# Antibody recognition of neural cell adhesion molecule L1-like protein

Target, neural cell adhesion molecule L1-like protein: MMARLWGGNGLISALLFLLELSAATEIPLSVPQVPTITKQSRVQVAFPFDEYFLIECEAKGNPQPKFTWTKDDQSFELSDPQIIASNGSGTFKIPNEGHIAHFQGKYRCFASNSLGVAMSEEIDFVVPSCPTTSANMLSFTCHH

Starting antibody Fv, numbered sequentially along each chain: VH: QVQLQQSGADLVRPGASVKLSCTASGFIDKNNFIHWVKQRPEQGLEWIGRIDIDDGDTKYAPKFQDKATLTADTSSNTAYLQLSSLTSEDTAVYYCGRRGKDHSWGQGTTLTVSS VL: DIVMTQSQKLMSTSVGDRVSITCKASQIVNNQLAWYQQKPGQSPKPLIYLISNRFTGVPDRFTGSGSGTDFTLTINNVQSDDLADYFCLQNYKGRLTFGAGTKLELK

Co-folded model of the target and the binder:
């Protein structure tokens, strides 16, 4: 008299098995899904030799995610004329072309679509008060 | 450590166009800006503009906005400078260069515009 | 655009002398000031970045100084190998402009 397992425990077991199969494989991007952060920066130090500094945030999702940012827990706009950004990505460049100290801070990226929002971990952009060089340039210790 | 190889010298007639190339090789850590500079013997160095090879982002000096077009081929790590409507004033040595940690200059390309 | 002015086109010196090459910006460029050396038939060679920092391989006798709009490249104990053209360069807001250059020659 085993015909009823499918009506209760069998259905639950089949659902859990299907959920485990889903977890073992990547969900195709053609399927509607919440945003997922796939790449981000952690700590960026403004080396004096770099022509720009890259603050990375990439995400996947369907519909395609849109990106917003906070800096020190305040809204931060990628429309700033000093910032180089592209559509479809949270990643932006800070050109080393002048006064960059005001970009120092703790950033957070938010990727959103109609299904949800993904939040990055904290991204720390550090602008030392004196130049910092690598091992193949003049060596000095930055002091504060 | 980054080496920049420029295309060879070129002789062209007035009114023509020319496309100069600059190929980057070696270890490129980050930052893939290539700057273009014009040098005439009595005029010194003039910045034309720069391009990011990785995404094609450009910036031009105002003097060159109608003369120069910067393009790039990411797969070959090559930047291009196209000069249009050539005149004798375009006779110069053209350098490509990287700034910052990976600072390097190409060997220069001599362009001669001869009537 | 920011105009970079090197008022001395030609400077005569002797080996062992101290020479100061000046550069004035038409507006404040913050610390985005560099110095380049160029010998005849060669591409420019970097000397100084961010006003006062030497590139790798640049001798200690080359020093950069200045602030605001007024900048100086000083060559102490001039050597015959230092006879070249010297250019200042600014990179404020990413539109580079060069000084016209100062040629250093022997007396």
């Amino acid at each position: 008299m085993m015909a009823r397992l499918w009506g209760g425990n069998g259905l639950i077991s089949a659902l859990l098995f299907l959920l485990e199969l889903s977890a073992a494989t990547e969900i195709p991007l053609s399927v509607p899904q919440v945003p997922t952060i796939t790449k981000q920066s952690r700590v960026q130090v403004a080396f004096p030799f770099d022509e720009y500094f890259l603050i990375e945030c990439e995400a996947k999702g369907n519909p395609q995610p849109k990106f917003t940012w906070t800096k020190d827990d305040q809204s931060f706009e990628l429309s700033d004329p000093q910032i180089i950004a592209s559509n479809g990505s949270g990643t932006f460049k800070i050109p080393n072309e002048g006064h960059i100290a005001h970009f120092q801070g703790k950033y957070r990226c938010f990727a959103s679509n109609s299904l949800g929002v993904a939040m990055s971990e904290e991204i720390d952009f550090v602008v030392p008060s004196c130049p910092t060089t690598s091992a193949n340039m003049l060596s000095f210790t930055c002091h504060h | 450590q980054v080496q920049l190889q420029q295309s060879g010298a070129d002789l062209v007639r007035p009114g023509a166009s020319v496309k100069l190339s600059c190929t980057a090789s070696g270890f490129i850590d980050k930052n893939n800006f290539i700057h273009w500079v014009k040098q005439r013997p009595e005029q010194g160095l003039e910045w034309i503009g720069r391009i990011d090879i990785d995404d094609g982002d450009t910036k031009y000096a105002p003097k060159f906005q109608d003369k120069a077009t910067l393009t790039a081929d990411t797969s070959s790590n090559t930047a291009y400078l196209q000069l249009s409507s050539l005149t004798s004033e375009d006779t110069a040595v053209y350098y490509c260069g990287r700034r910052g940690k990976d600072h390097s200059w190409g060997q220069g390309t001599t362009l001669t515009v001869s009537s | 655009d920011i105009v970079m002015t090197q008022s001395q086109k030609l400077m005569s010196t002797s080996v062992g002398d101290r020479v100061s090459i000046t550069c004035k910006a038409s507006q404040i460029v913050n610390n985005q000031l560099a110095w380049y050396q160029q010998k005849p038939g060669q591409s420019p060679k970097p000397l100084i970045y961010l006003i006062s920092n030497r590139f790798t391989g640049v001798p200690d006798r080359f020093t950069g100084s200045g602030s605001g709009t007024d900048f100086t490249l000083t060559i102490n104990n001039v050597q015959s190998d230092d006879l070249a053209d010297y250019f200042c360069l600014q990179n404020y807001k990413g539109r580079l402009t060069f000084g016209a250059g100062t040629k250093l020659e022997l007396k």

All structures and outcomes described here were predicted by computation, and binding was never measured.

## The heavy-chain CDR3 and CDR2 loops

The first step, H:K101R+L:N91T, gave a predicted gain and became the template for further substitutions. (H: and L: mark the antibody's heavy and light chains; unprefixed residues are the target's.) In CDR-H3, H:K101 had rested against F49 and formed a backbone-to-backbone hydrogen bond with it. Arginine kept both contacts and added a salt bridge to D50. Position L:91 in CDR-L3 remained peripheral, and L:L50 lost its packing against P48. The new ion pair may have helped, but the two substitutions were never separated.

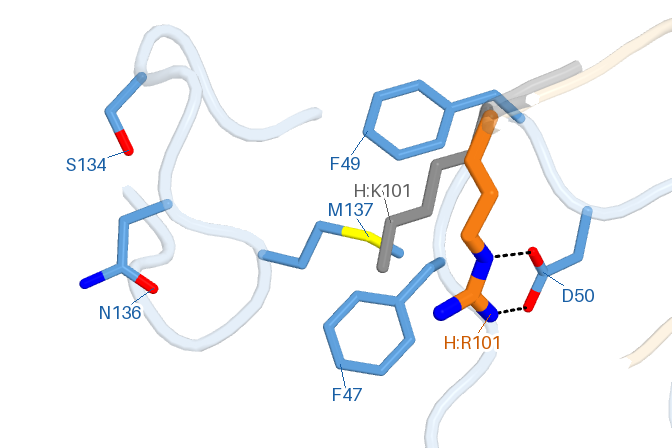
H:K101R near F49 and D50, with the old side chain gray, the new one orange and target residues blue. Throughout, dashed lines are the polar contacts of just the one model drawn; only those that persist from model to model count as bonds in the text.

H:D52E was strongly disfavored by the calculation and was discarded. The CDR-H2 aspartate had made a hydrogen bond to Y52 and a salt bridge to K93, whereas glutamate yielded no reliable model of the complex. Since the charge was unchanged, the extra methylene group probably put the carboxylate out of register with these partners.

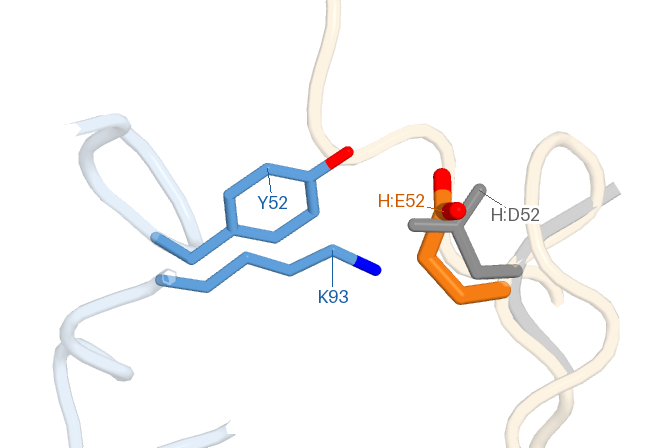
H:D52E overlaid on the earlier pose, beside Y52 and K93.

H:R101I brought a large predicted loss, leaving the template unchanged. Arginine had engaged both F49 and D50; with isoleucine, the antibody could not be placed with confidence. A short, branched hydrocarbon apparently could not replace a long, basic side chain beside this aromatic and acidic pair.

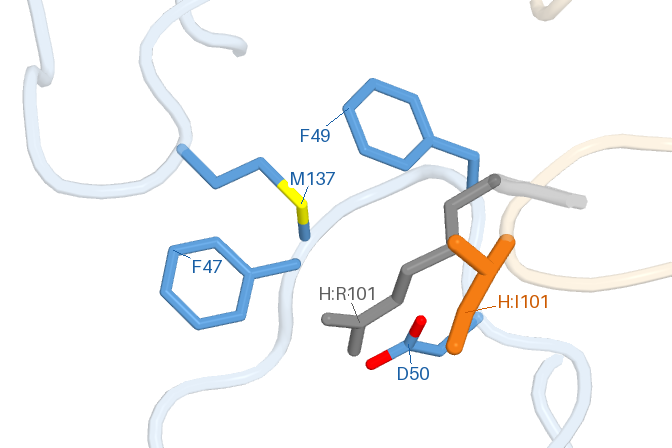
H:R101I superimposed on the earlier pose, near F49 and D50.

The next step, H:D52P+L:Y49I, was disfavored and set aside. Proline packed against Y52 but gave up the aspartate's hydrogen bond and salt bridge. In the light-chain framework, L:Y49 had covered P48 and F49, while isoleucine reached only F49. The pose shifted, and new contacts from H:K30 and H:N31 evidently did not compensate. Either substitution could have caused the loss.

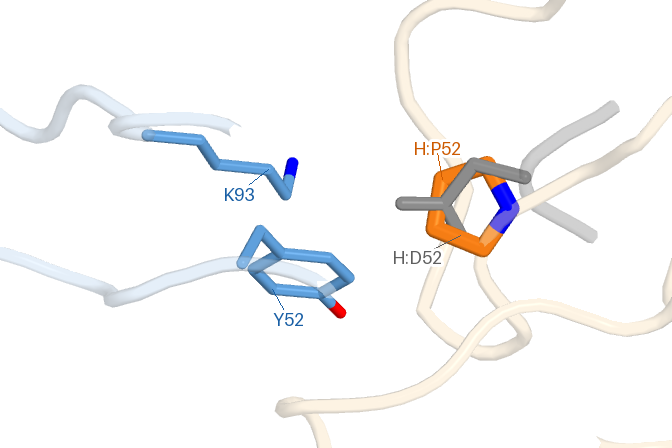
H:D52P with target residues Y52 and K93.

## The N96–H99 loop and the K93 strand

L:Q32Y produced a predicted gain, and this variant became the template. The CDR-L1 glutamine had lain against E97 and G98. Tyrosine extended that packing to N96 and formed hydrogen bonds with N96 and the G98 backbone. The gain belonged to this single substitution, probably because a flat ring with a polar tip suits a loop whose glycine leaves the main chain exposed.

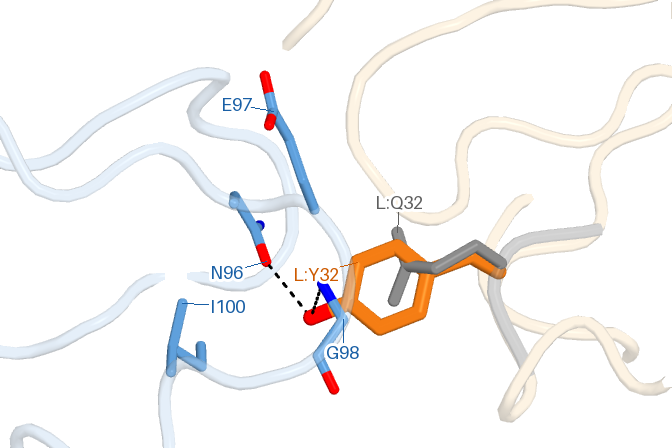
L:Q32Y beside N96, E97 and G98.

H:D57E+L:Y92F was essentially neutral in the calculation and was not adopted. Either acid at H:57, in CDR-H2, packed against I84. In CDR-L3, L:Y92 had contacted G98 and hydrogen-bonded to H99; phenylalanine lost that bond but packed along E97, G98 and H99. The ring thus seemed to matter more than its hydroxyl.

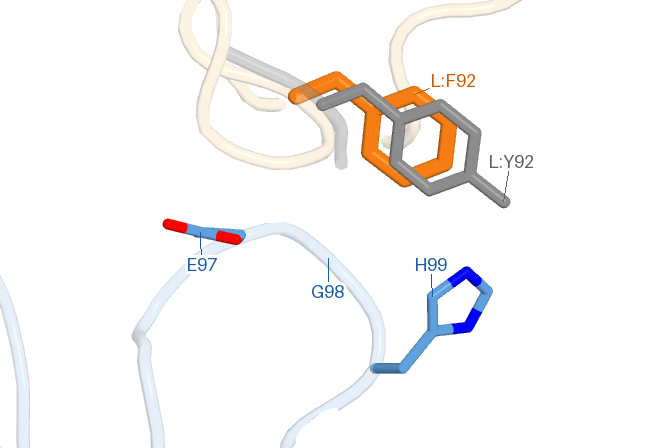
L:Y92F alongside E97, G98 and H99.

A large predicted loss followed H:D52Q, so the aspartate stayed. Glutamine packed against K93 and hydrogen-bonded to it, but the salt bridge and the bond to Y52 were gone, as was the backbone bond from L:G94 to E97. Together with the glutamate and proline variants, this suggested that the site required both short reach and negative charge.

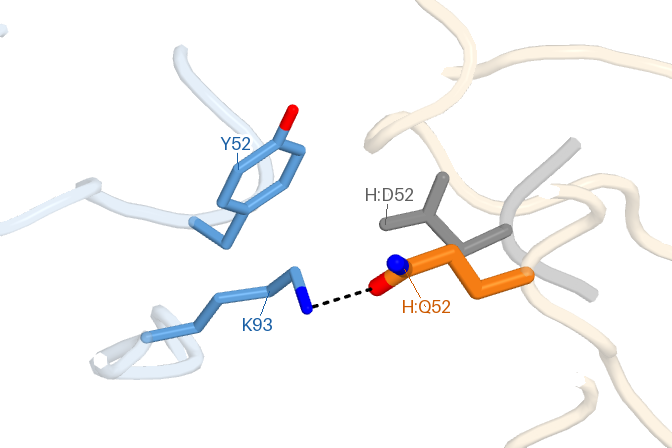
H:D52Q next to Y52 and K93.

## The D50–Y52 segment and light-chain CDR3

H:R99L+L:Y92F was heavily disfavored and was dropped. H:R99 in CDR-H3 had packed against E51 and formed a salt bridge with it, while L:Y92 had engaged G98 and H99. The variant gave no dependable pose. Because L:Y92F had been tolerated earlier, the likelier cause was leucine, which cannot balance the charge of E51.

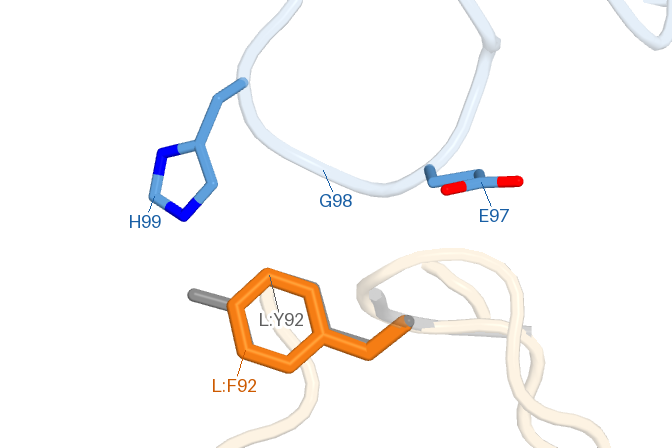
L:Y92F placed on the earlier pose, near E97, G98 and H99.

With H:N31R+L:Y92F, the prediction hardly moved, and the template was retained. In CDR-H1, H:N31 had packed against D50 and hydrogen-bonded to it and to the Y52 backbone. Arginine made only a main-chain bond with E51, forming no salt bridge despite the nearby acids. Phenylalanine again traded the H99 hydrogen bond for packing. Neighboring contacts rearranged, with H:D29 approaching the like-charged D50 and H:F33 gaining a backbone bond to E51.

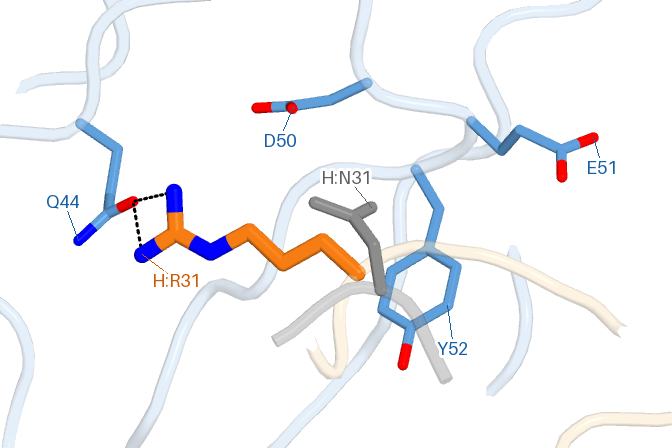
H:N31R near D50, E51 and Y52.

H:R99N+L:G94H led to a large predicted loss and was not kept. The template had held E51 through H:R99, and E97 through the backbone of L:G94 in CDR-L3; the variant had no convincing binding mode. Asparagine, like leucine, lacks the charge and length of arginine, although histidine might also have crowded the space left by glycine.

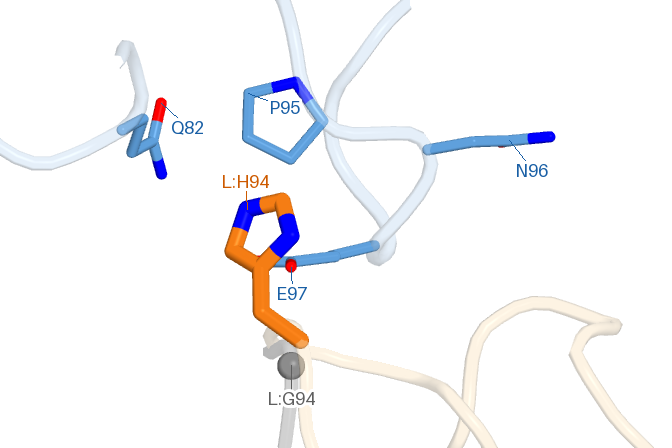
L:G94H overlaid on the earlier pose, near P95, N96 and E97.

The calculation strongly disfavored H:F33K+L:K93Y, which was also abandoned. H:F33 in CDR-H1 had packed against E51 and Y52, and L:K93 in CDR-L3 had shared a main-chain hydrogen bond with E97. No trustworthy pose remained. Removing the ring beside Y52 was a plausible cause, but the bulky new tyrosine could have contributed.

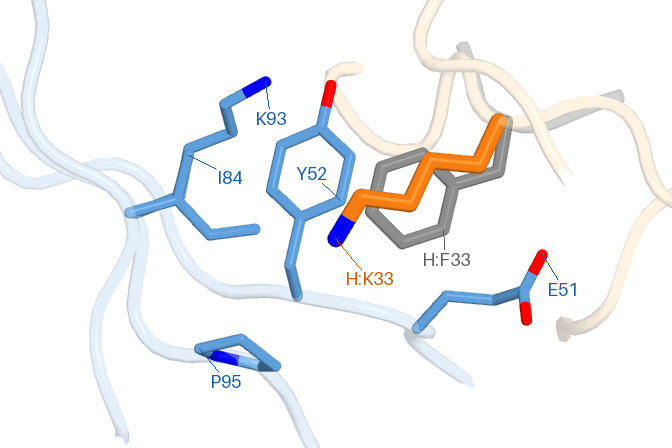
H:F33K set onto the earlier pose, near E51, Y52 and K93.

L:K93V+L:G94K registered a predicted loss and was not carried forward. Valine only grazed E97 and H99, without the former backbone bond. The new lysine kept the bond made by glycine, packed against E97 and reached the P81 backbone. Elsewhere, L:Y32 and L:Y92 gained hydrogen bonds to the target's main chain, while H:N32 and L:N30 lost theirs and the H:K59 salt bridge to E97 disappeared. These mixed changes offered no clear explanation.

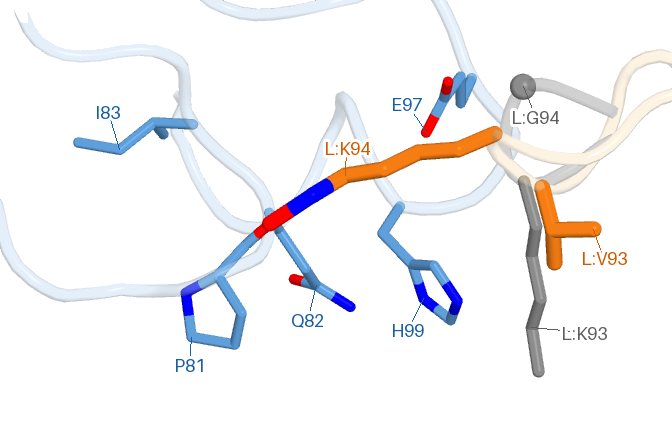
L:K93V+L:G94K with P81, E97 and H99.

H:F33Y+L:K93S was favored by the calculation and became the template. Tyrosine preserved the aromatic packing against E51 and Y52, while serine lost the backbone bond to E97 and made little contact. The surrounding gains and losses matched those of the preceding step, which had the opposite outcome. The contacts therefore did not account for the improvement, and neither substitution could be credited alone.

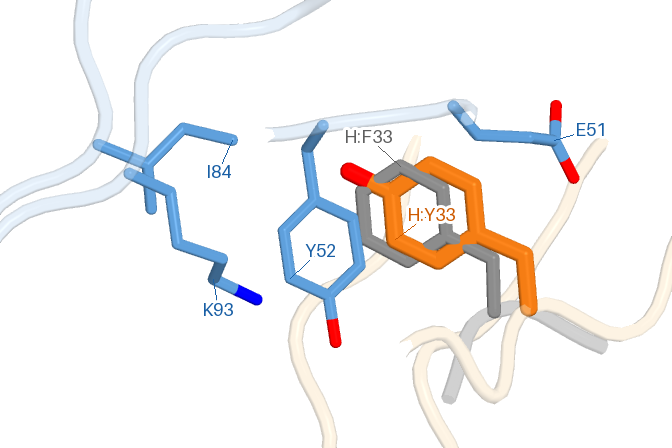
H:F33Y beside E51 and Y52.

## The CDR2 loops of both chains

H:D55N+L:R54T resulted in a predicted loss, and the template stood. H:D55 had formed a second salt bridge to K93, whereas asparagine merely brushed I84 and K93. H:D52 also lost its bond to Y52, although H:N31 and H:N32 gained hydrogen bonds. Neither residue at L:54 contacted the target consistently, making the missing negative charge the more likely cause.

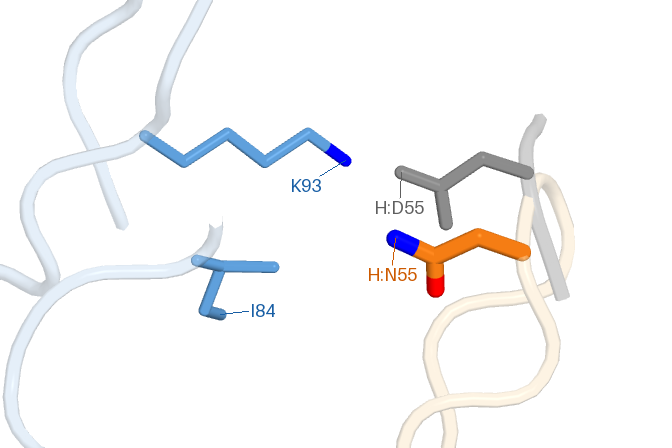
H:D55N near I84 and K93.

## The interface as a whole

The best design combined H:F33Y+H:K101R+L:Q32Y+L:N91T+L:K93S. It represented a large predicted gain over the starting antibody, with an interface modelled at moderate confidence.

Its sequence: VH: QVQLQQSGADLVRPGASVKLSCTASGFIDKNNYIHWVKQRPEQGLEWIGRIDIDDGDTKYAPKFQDKATLTADTSSNTAYLQLSSLTSEDTAVYYCGRRGRDHSWGQGTTLTVSS VL: DIVMTQSQKLMSTSVGDRVSITCKASQIVNNYLAWYQQKPGQSPKPLIYLISNRFTGVPDRFTGSGSGTDFTLTINNVQSDDLADYFCLQTYSGRLTFGAGTKLELK

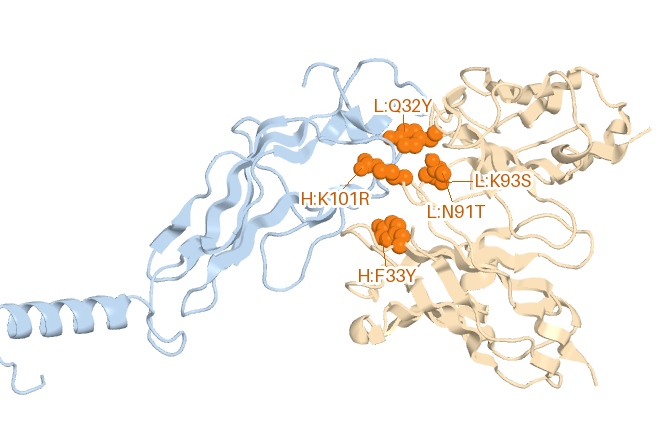
The final complex, with the target pale blue, the antibody pale orange and side chains that differ from the start as orange spheres.

The predictions favored a binder that matched two target charges: K93 with aspartates at H:52 and H:55, and E51 with arginine at H:99, supported by a hydrogen bond from H:H35. Around these, they favored an aromatic ring at H:33 against E51 and Y52, tyrosine at L:32 along N96–G98, and either tyrosine or phenylalanine at L:92. F49 was covered by L:Y49, L:F55 and H:R101. A long, basic residue suited H:101, although its D50 salt bridge did not persist in the final model.

The changes to avoid, by the same calculations, were lengthening or neutralizing H:D52 and putting isoleucine at H:101. On evidence from paired substitutions only, they also included removing the charge at H:99 or H:55, losing the ring at H:33 or L:49, and placing a large side chain at L:94.